The target, an RNA-binding protein from Kocuria: MDQGVRSAEFGPPGPLRNRLVLLILRGQKTATSSLVSDYDVEGEPLPEPGELELLLNSNDRGVAVLETIAVTIVPLSDIPWSHVVAEGEGHTSLTDWRRDHEEYWAAHSPAGQLDDSTPVVMQEFRVVERLVAD

The starting binder, a nanobody (VHH): EVQLVESGGGLVQPGGSLTLSCAASGSSISNYYMAWYRQAPGKKRELVAGISISGDTDYMDSVKGRFTISRDNAKNSVYLQMNSLRAEDTAVYYCTALDLSRSRRFLDYYWGQGTLVTVSS

Computed backbone of the complex, before any changes:
Amino acid sequence: MDQGVRSAEFGPPGPLRNRLVLLILRGQKTATSSLVSDYDVEGEPLPEPGELELLLNSNDRGVAVLETIAVTIVPLSDIPWSHVVAEGEGHTSLTDWRRDHEEYWAAHSPAGQLDDSTPVVMQEFRVVERLVAD
Amino acid sequence: EVQLVESGGGLVQPGGSLTLSCAASGSSISNYYMAWYRQAPGKKRELVAGISISGDTDYMDSVKGRFTISRDNAKNSVYLQMNSLRAEDTAVYYCTALDLSRSRRFLDYYWGQGTLVTVSS
């Protein structure tokens, strides 16, 4: 019996999270990438299709309920262009996408080093409820 | 706290129809996101249909056009109208409620005990 939903936190609080939350709420961002190792470090299960998550803003308040649609794990070298488009963050090439994500993960992930074989979680989602900010 | 009791399951022929009902008690569902999940033997549970507090609905692709979720807040109930039933719709169906009336940092999620739907000739 499930008793609650986990939080969805996109980037660290501040300008990055504010931008990503805005893109999600506007329907432009419908996918995200994370490292499998980040789930291992946090001791959290991977998301599953049908799972609901609470999207948090930079003040740790829920602003939306998200539903996971699909979860696929691929090597970093295998990220498809369709996933980059679904992430909705404005990248114009896989090279630009990978550079930005490697820089982000180098700064924010305990794993540190990445290569072509690094397992990446591709997660597709939708907004099922928008919440009024208090 | 809310308790959820599903009813309306049973045996039905392919192409037939059933209406599932979910009676809620303990709290009003007016501030809850309500949904139906199903789980077939040996399969993962899956979200079938959801309905927001404003009444917006969403459906898994395989049931679009055949299933309709609705809510009646005055009767504290949620319904799933299932038409054109197929063998692959055979499952235990669960009513679920996500409490949106409480803290924005944590949301409680409630599940019923389920009602069995069997579609076979």

The site centered on target strands bearing the hydrophobic residues Leu52, Leu54, Val65, Val128 and Leu131, alongside the charged Glu67, Arg126 and Glu129. The starting nanobody met this surface with all three complementarity-determining regions (CDRs) and part of its framework. Numbering is sequential along each chain and follows no antibody scheme. All structures and binding outcomes were computed, and none was tested by experiment.

## Trial 1

Y109Q, in CDR3, was predicted to improve binding and was carried forward. Tyr109 had rested against target Leu52, whereas Gln109 lay against target Val5 and formed a main-chain hydrogen bond with target Gln3. Binder Leu107 also paired its backbone with target Val5, and binder Phe106 reached target Gly4. Pairing with the target's N-terminal segment probably outweighed the lost aromatic contact.

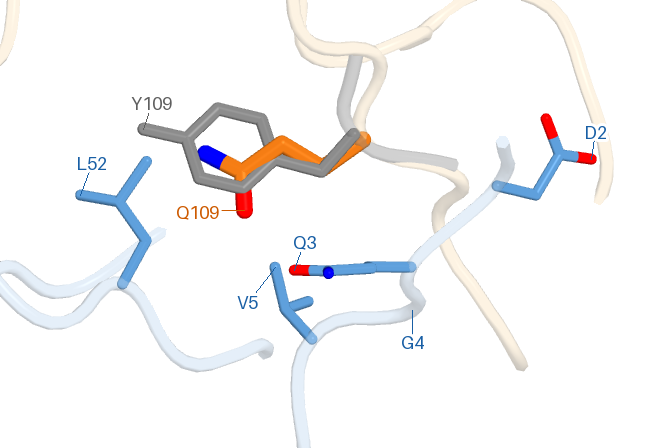
Y109Q near target Gln3, Val5 and Leu52, with the old side chain in gray, the new one in orange and target residues in blue. These views use one predicted model apiece and draw its polar contacts as dashes; the text goes by what most predictions agree on, which may be fewer bonds.

## Trial 2

R104S, in CDR3, was disfavored by the calculation and set aside. Arg104 had contacted target Arg61 and Leu131 and hydrogen-bonded to the target backbone at Gly62 and Val132. Serine, apparently too short to span this region, only grazed target Leu54 and Gly62, and binder Phe106 lost its contact with target Gly4.

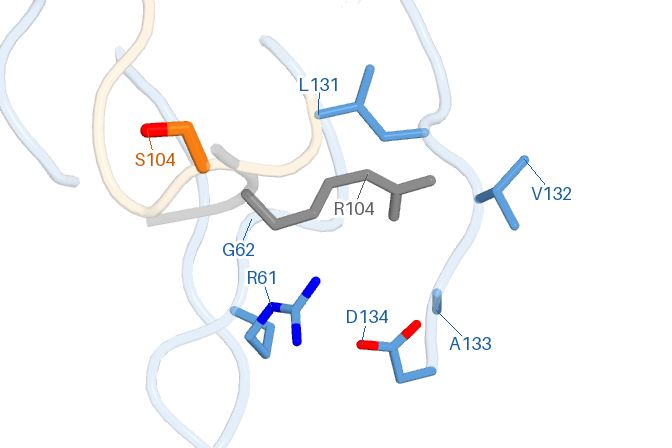
R104S with target Arg61, Gly62, Leu131 and Val132.

## Trial 3

S52K+D58K+F106H left predicted binding about the same and was not retained. In CDR2, Lys52 gained a hydrogen bond to the backbone of target Val128, but Lys58 replaced a salt bridge to target Arg126 with an encounter between positive charges. In CDR3, His106 gave up the contact with target Gly4, while Ser103 and Arg105 gained hydrogen bonds to the target backbone. Gains and losses may have canceled.

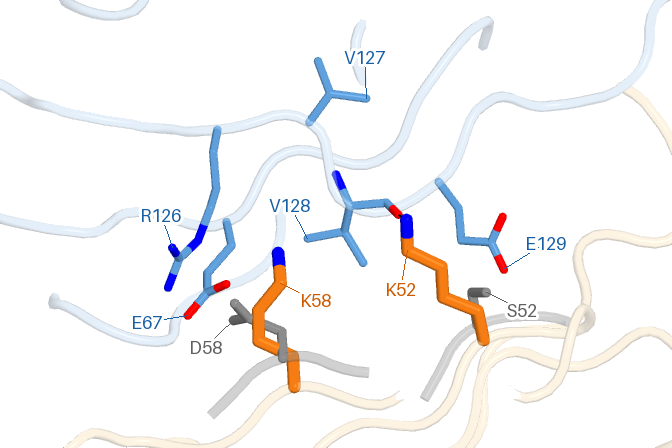
D58K and S52K with target Glu67, Arg126, Val128 and Glu129.

## Trial 4

S52H+L100I+D108K was computed to be strongly unfavorable and was discarded. Binder Leu100 had lain against target Glu129 and Leu131, while binder Ser52 and Asp108 had made only marginal contact. The variant could not be placed reliably on the target, so neither a new contact nor an individual mutation could be blamed.

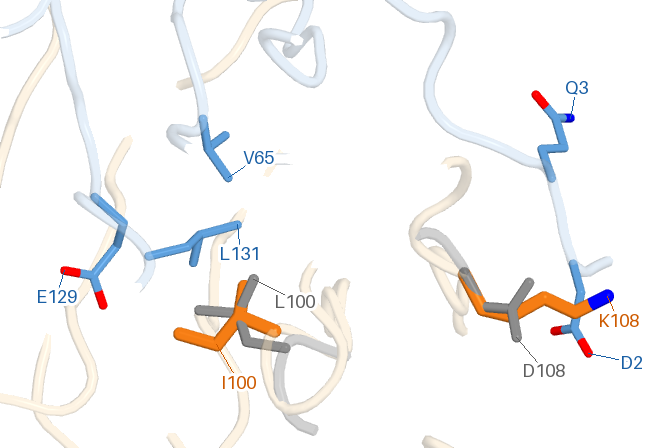
L100I and D108K with target Asp2, Gln3, Glu129 and Leu131.

## Trial 5

The calculation favored I53T, in CDR2, and the mutation was kept. Like isoleucine, threonine sat against target Glu129 and bonded to it through the binder backbone, but it added a side-chain hydrogen bond. A hydroxyl group presumably suited the neighboring carboxylate better than hydrocarbon alone.

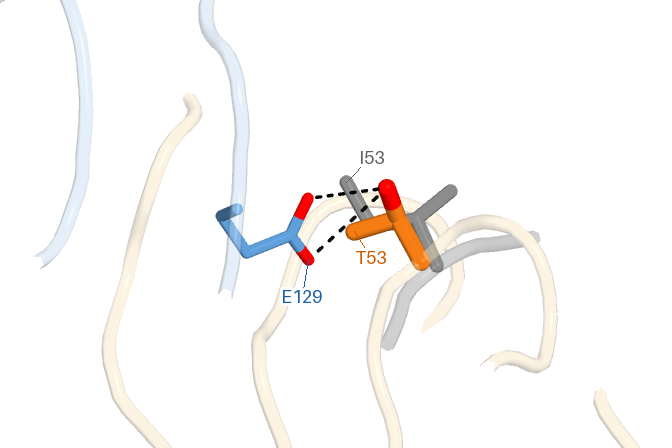
I53T with target Glu129.

## Trial 6

D108I, in CDR3, was computed to be favorable and joined the best design so far. Both side chains merely brushed the target's N-terminal segment, but binder Tyr110 now settled against target Asp2. Removing a negative charge near that aspartate may have helped, even though binder Arg105 came close to the similarly charged target Arg61.

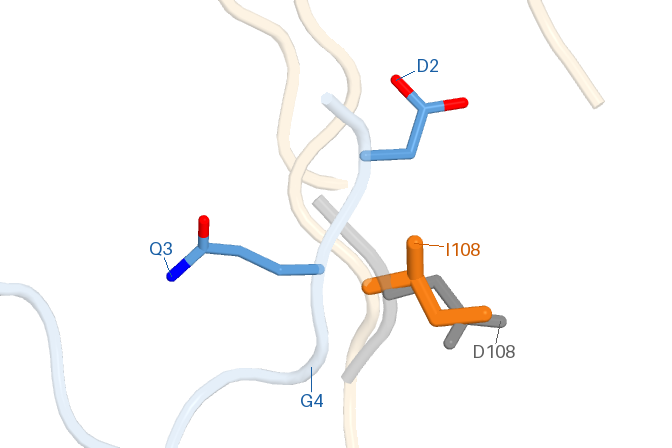
D108I with target Asp2, Gln3 and Gly4.

## Trial 7

D58T, in CDR2, was predicted to impair binding severely and was dropped. Asp58 had formed a salt bridge with target Arg126, despite lying near the acidic target Glu67. Loss of that bridge was an incomplete explanation, since trial 3 had also removed it without a net penalty. The variant yielded no dependable binding geometry, leaving the cause unresolved.

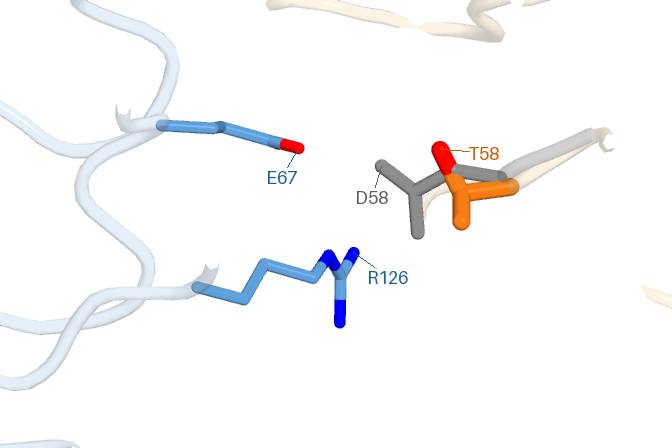
D58T with target Glu67 and Arg126, the variant superimposed on the earlier design's pose.

## Trial 8

F106R, in CDR3, was essentially neutral in the calculation, and Phe106 stayed. Either side chain only skimmed target Leu54, suggesting that the position contributed little. Elsewhere, binder Lys44 lost contact with target Glu48 at no evident cost.

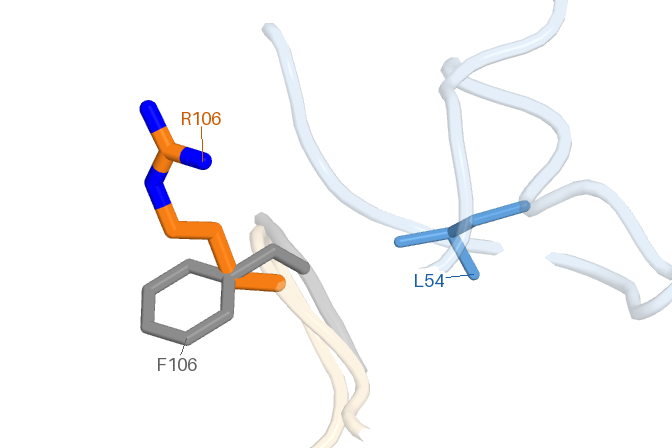
F106R with target Leu54.

## Trial 9

Y33W+S52N+Y110R was strongly disfavored by the calculation and was not kept. In CDR1, Tyr33 had spanned target Leu52, Val128 and Glu129, but tryptophan retained only the leucine contact. Binder Asn52 still met target Glu129, and binder Arg110 gained a salt bridge with target Asp2, while framework Leu47 left target Gly50. A poor fit of the larger ring was plausible, although no variant isolated it.

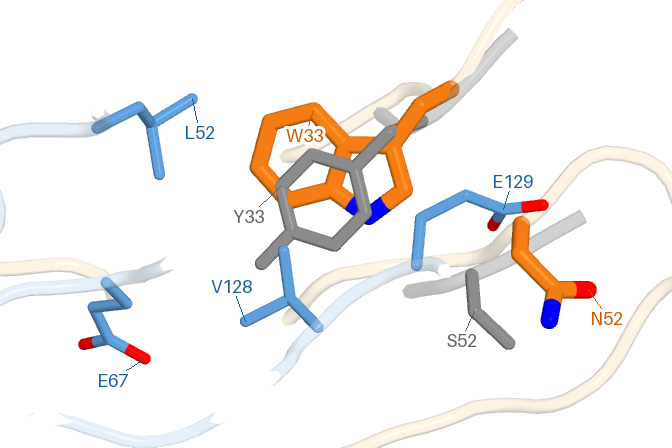
Y33W and S52N with target Leu52, Glu67, Val128 and Glu129.

## Trial 10

R105N, in CDR3, made no appreciable difference to predicted binding and was not adopted. It removed a positive charge near target Arg61, but asparagine made only glancing contact with target Leu54, Leu56, Asp60 and Gly62. The repulsion had probably cost little.

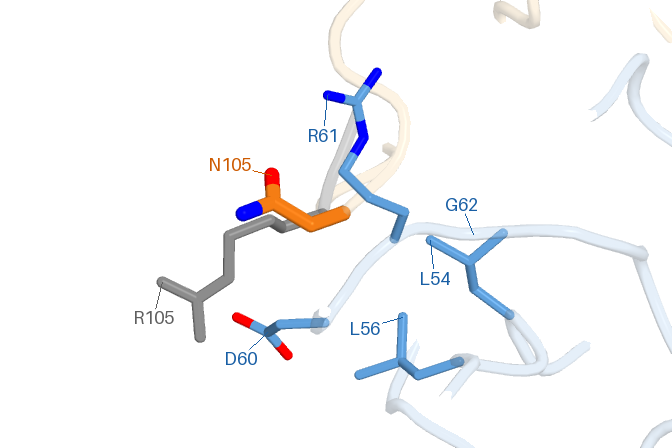
R105N with target Leu54, Leu56, Asp60, Arg61 and Gly62.

## Trial 11

S52Y+S103A+Y110R was predicted to impair binding greatly and was rejected. The nanobody adopted a different pose. Binder Ser52 had contacted target Glu129, whereas tyrosine hydrogen-bonded to target Arg61 and the backbone of target Gly62. Binder position 110 shifted from target Asp2 to Met1, and binder Ala103 grazed target Glu9. The tyrosine may have been too bulky for the original arrangement, but its effect was not separable from the others.

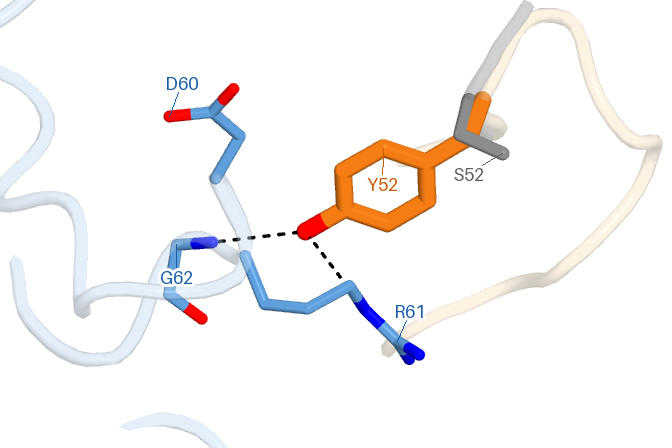
S52Y with target Asp60, Arg61 and Gly62, the old binder superimposed on the new pose.

## Trial 12

Y33F+D58Y+S103T was favored by the calculation, and all three mutations were carried forward. Binder Phe33 preserved the contacts with target Leu52, Val128 and Glu129. Binder Tyr58 gave up the salt bridge but lay along target Arg126 and Val128, hydrogen-bonded to the latter's backbone, and removed a negative charge near target Glu67. Binder Thr103 scarcely reached target Val132. This trial alone could not apportion the gain.

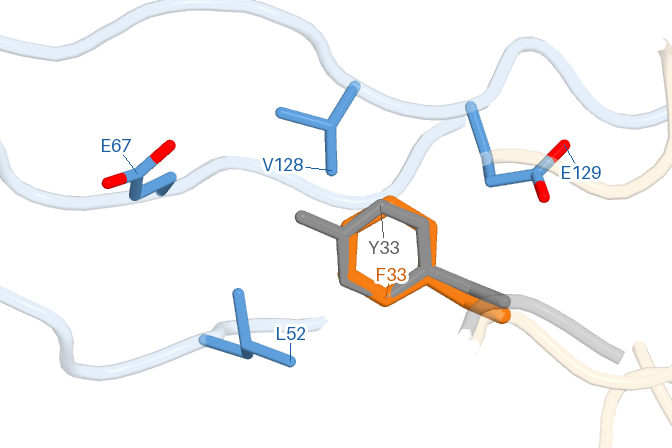
Y33F with target Leu52, Glu67, Val128 and Glu129.

## Trial 13

With Y58H, computed binding was about unchanged, so tyrosine remained. Histidine stayed against target Val128 but lost the hydrogen bond to its backbone and the contact with target Arg126. Binder Phe33 and Ser52 also parted from target Glu129. These interactions thus appeared dispensable.

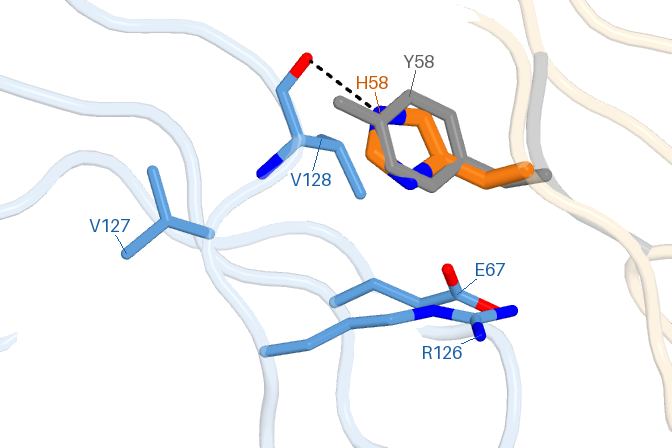
Y58H with target Glu67, Arg126 and Val128.

## Trial 14

L98F, in CDR3, was computed to be highly unfavorable and was discarded. Leucine had fitted against target Val65, whereas the ring met target Val5 and Leu52. Binder Tyr59 and Trp111 lost their backbone hydrogen bonds to target Arg126 and Asp2, respectively, and binder Leu107 left target Leu54. New bonds from binder Arg105 to target Ser7 and Asp60 did not compensate. The added bulk seemed to disturb the wider interface.

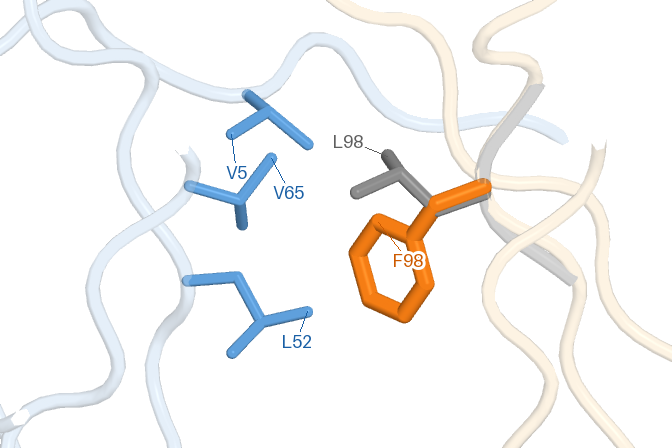
L98F with target Val5, Leu52 and Val65.

## Trial 15

Y58N was neither favored nor disfavored by the calculation and was not retained. Asparagine contacted target Arg126 and Val128 without the tyrosine's hydrogen bond. Binder Phe33 and Ser52 lost target Glu129, while CDR3 gained interactions with target Val65, Gly62 and Glu9. An aromatic ring was apparently unnecessary at position 58.

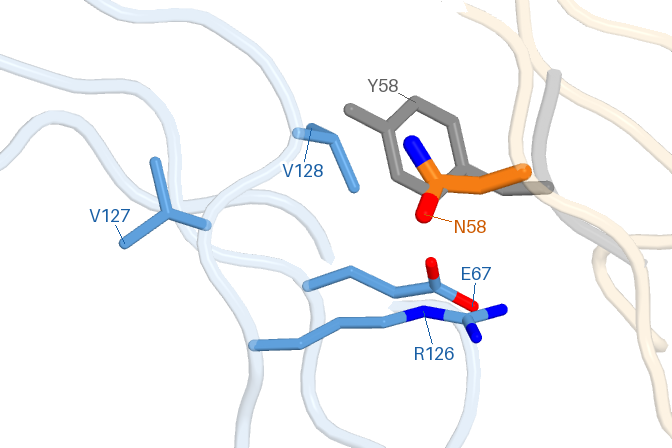
Y58N with target Glu67, Arg126 and Val128.

## Trial 16

The calculation strongly disfavored L98Y, and leucine was kept. Like phenylalanine, tyrosine exchanged target Val65 for target Val5 and Leu52. The backbone hydrogen bonds of binder Tyr59 and Trp111 again disappeared, although binder Arg105 gained a salt bridge to target Asp60. The shared pattern suggested that an aromatic ring did not fit here.

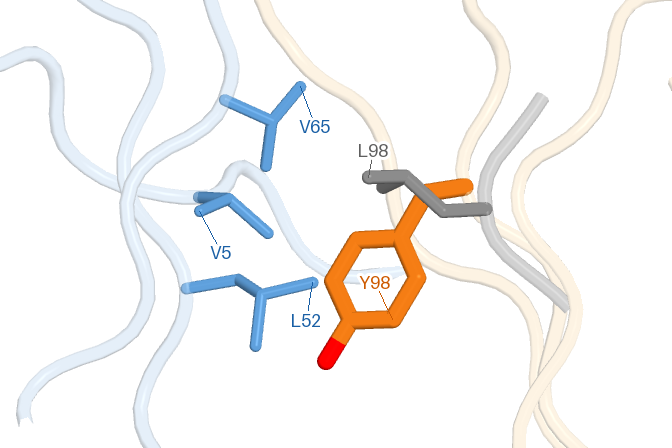
L98Y with target Val5, Leu52 and Val65.

## Trial 17

F33Y, a reversion in CDR1, was predicted to impair binding, so Phe33 stayed. Both rings touched target Leu52, Val128 and Glu129, and the contacts therefore did not explain the difference. Placing a hydroxyl against this partly nonpolar patch may have carried a desolvation cost. The isolated reversion supported a contribution from Y33F in trial 12.

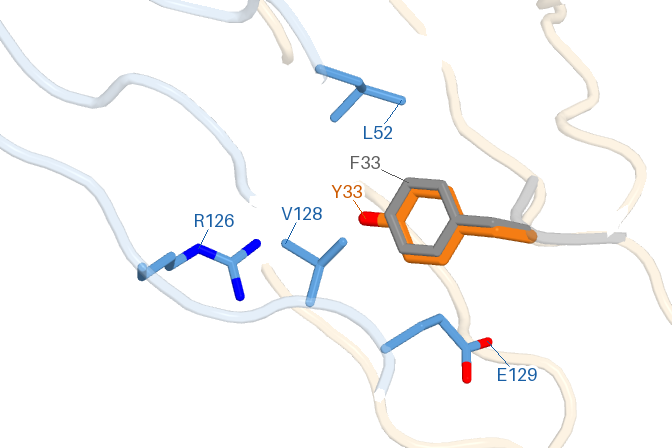
F33Y with target Leu52, Arg126, Val128 and Glu129.

## Trial 18

L100H, in CDR3, was computed to be unfavorable and was set aside. Histidine maintained leucine's contacts with target Glu129 and Leu131 and added a hydrogen bond to the glutamate. That bond was probably worth less than a nonpolar partner for target Leu131.

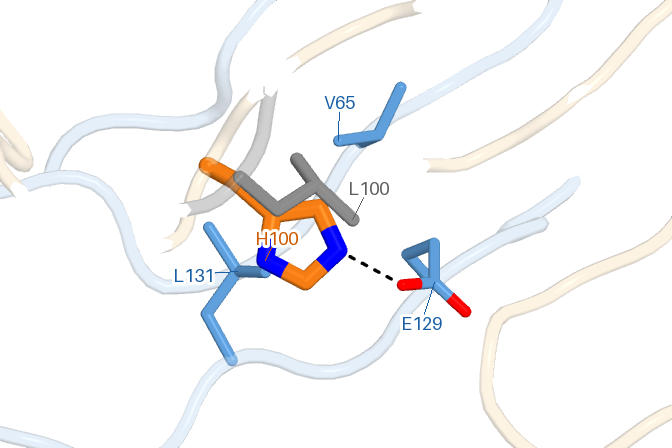
L100H with target Val65, Glu129 and Leu131.

## Final design and target preferences

The best design overall carried Y33F+I53T+D58Y+S103T+D108I+Y109Q. It was predicted to bind far better than the starting nanobody, and its interface was modeled with confidence.

Final sequence: EVQLVESGGGLVQPGGSLTLSCAASGSSISNYFMAWYRQAPGKKRELVAGISTSGDTYYMDSVKGRFTISRDNAKNSVYLQMNSLRAEDTAVYYCTALDLSRTRRFLIQYWGQGTLVTVSS

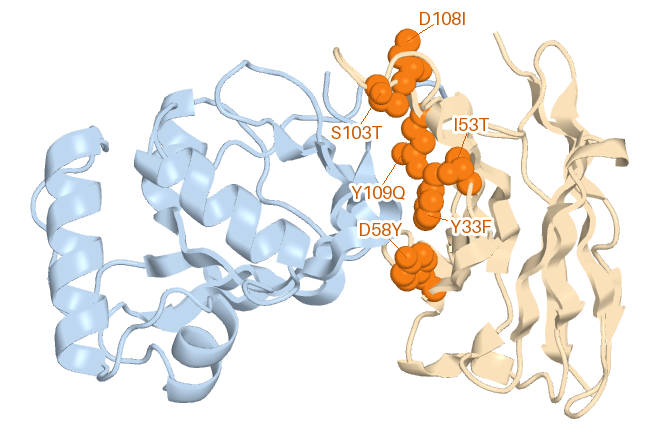
The final complex, with the target in pale blue, the binder in pale orange and side chains that differ from the start as orange spheres.

The predictions favored moderately sized nonpolar side chains over the target's strands: binder Phe33 against target Leu52 and Val128, binder Leu98 against target Val65, and binder Leu100 against target Leu131. Around these, they favored a hydroxyl at binder position 53 for target Glu129 and a long arginine at 104 beside target Arg61. They also favored a CDR3 that paired with the backbone of the target's N-terminal segment through Leu107 and Gln109, with isoleucine preferred to aspartate between them. Binder position 58, facing target Arg126 and Val128, accepted tyrosine, histidine or asparagine, while 105 and 106 tolerated the replacements tried.

The calculations argued against aromatic rings at binder position 98, threonine at 58, tyrosine at 33, histidine at 100 and serine at 104. Combinations containing Y33W, Y110R, or histidine, asparagine or tyrosine at binder position 52 were also strongly disfavored, although these mutations were never examined alone. An added hydrogen bond or salt bridge did not improve predicted binding when it came with a poorer match to the target's hydrophobic surface.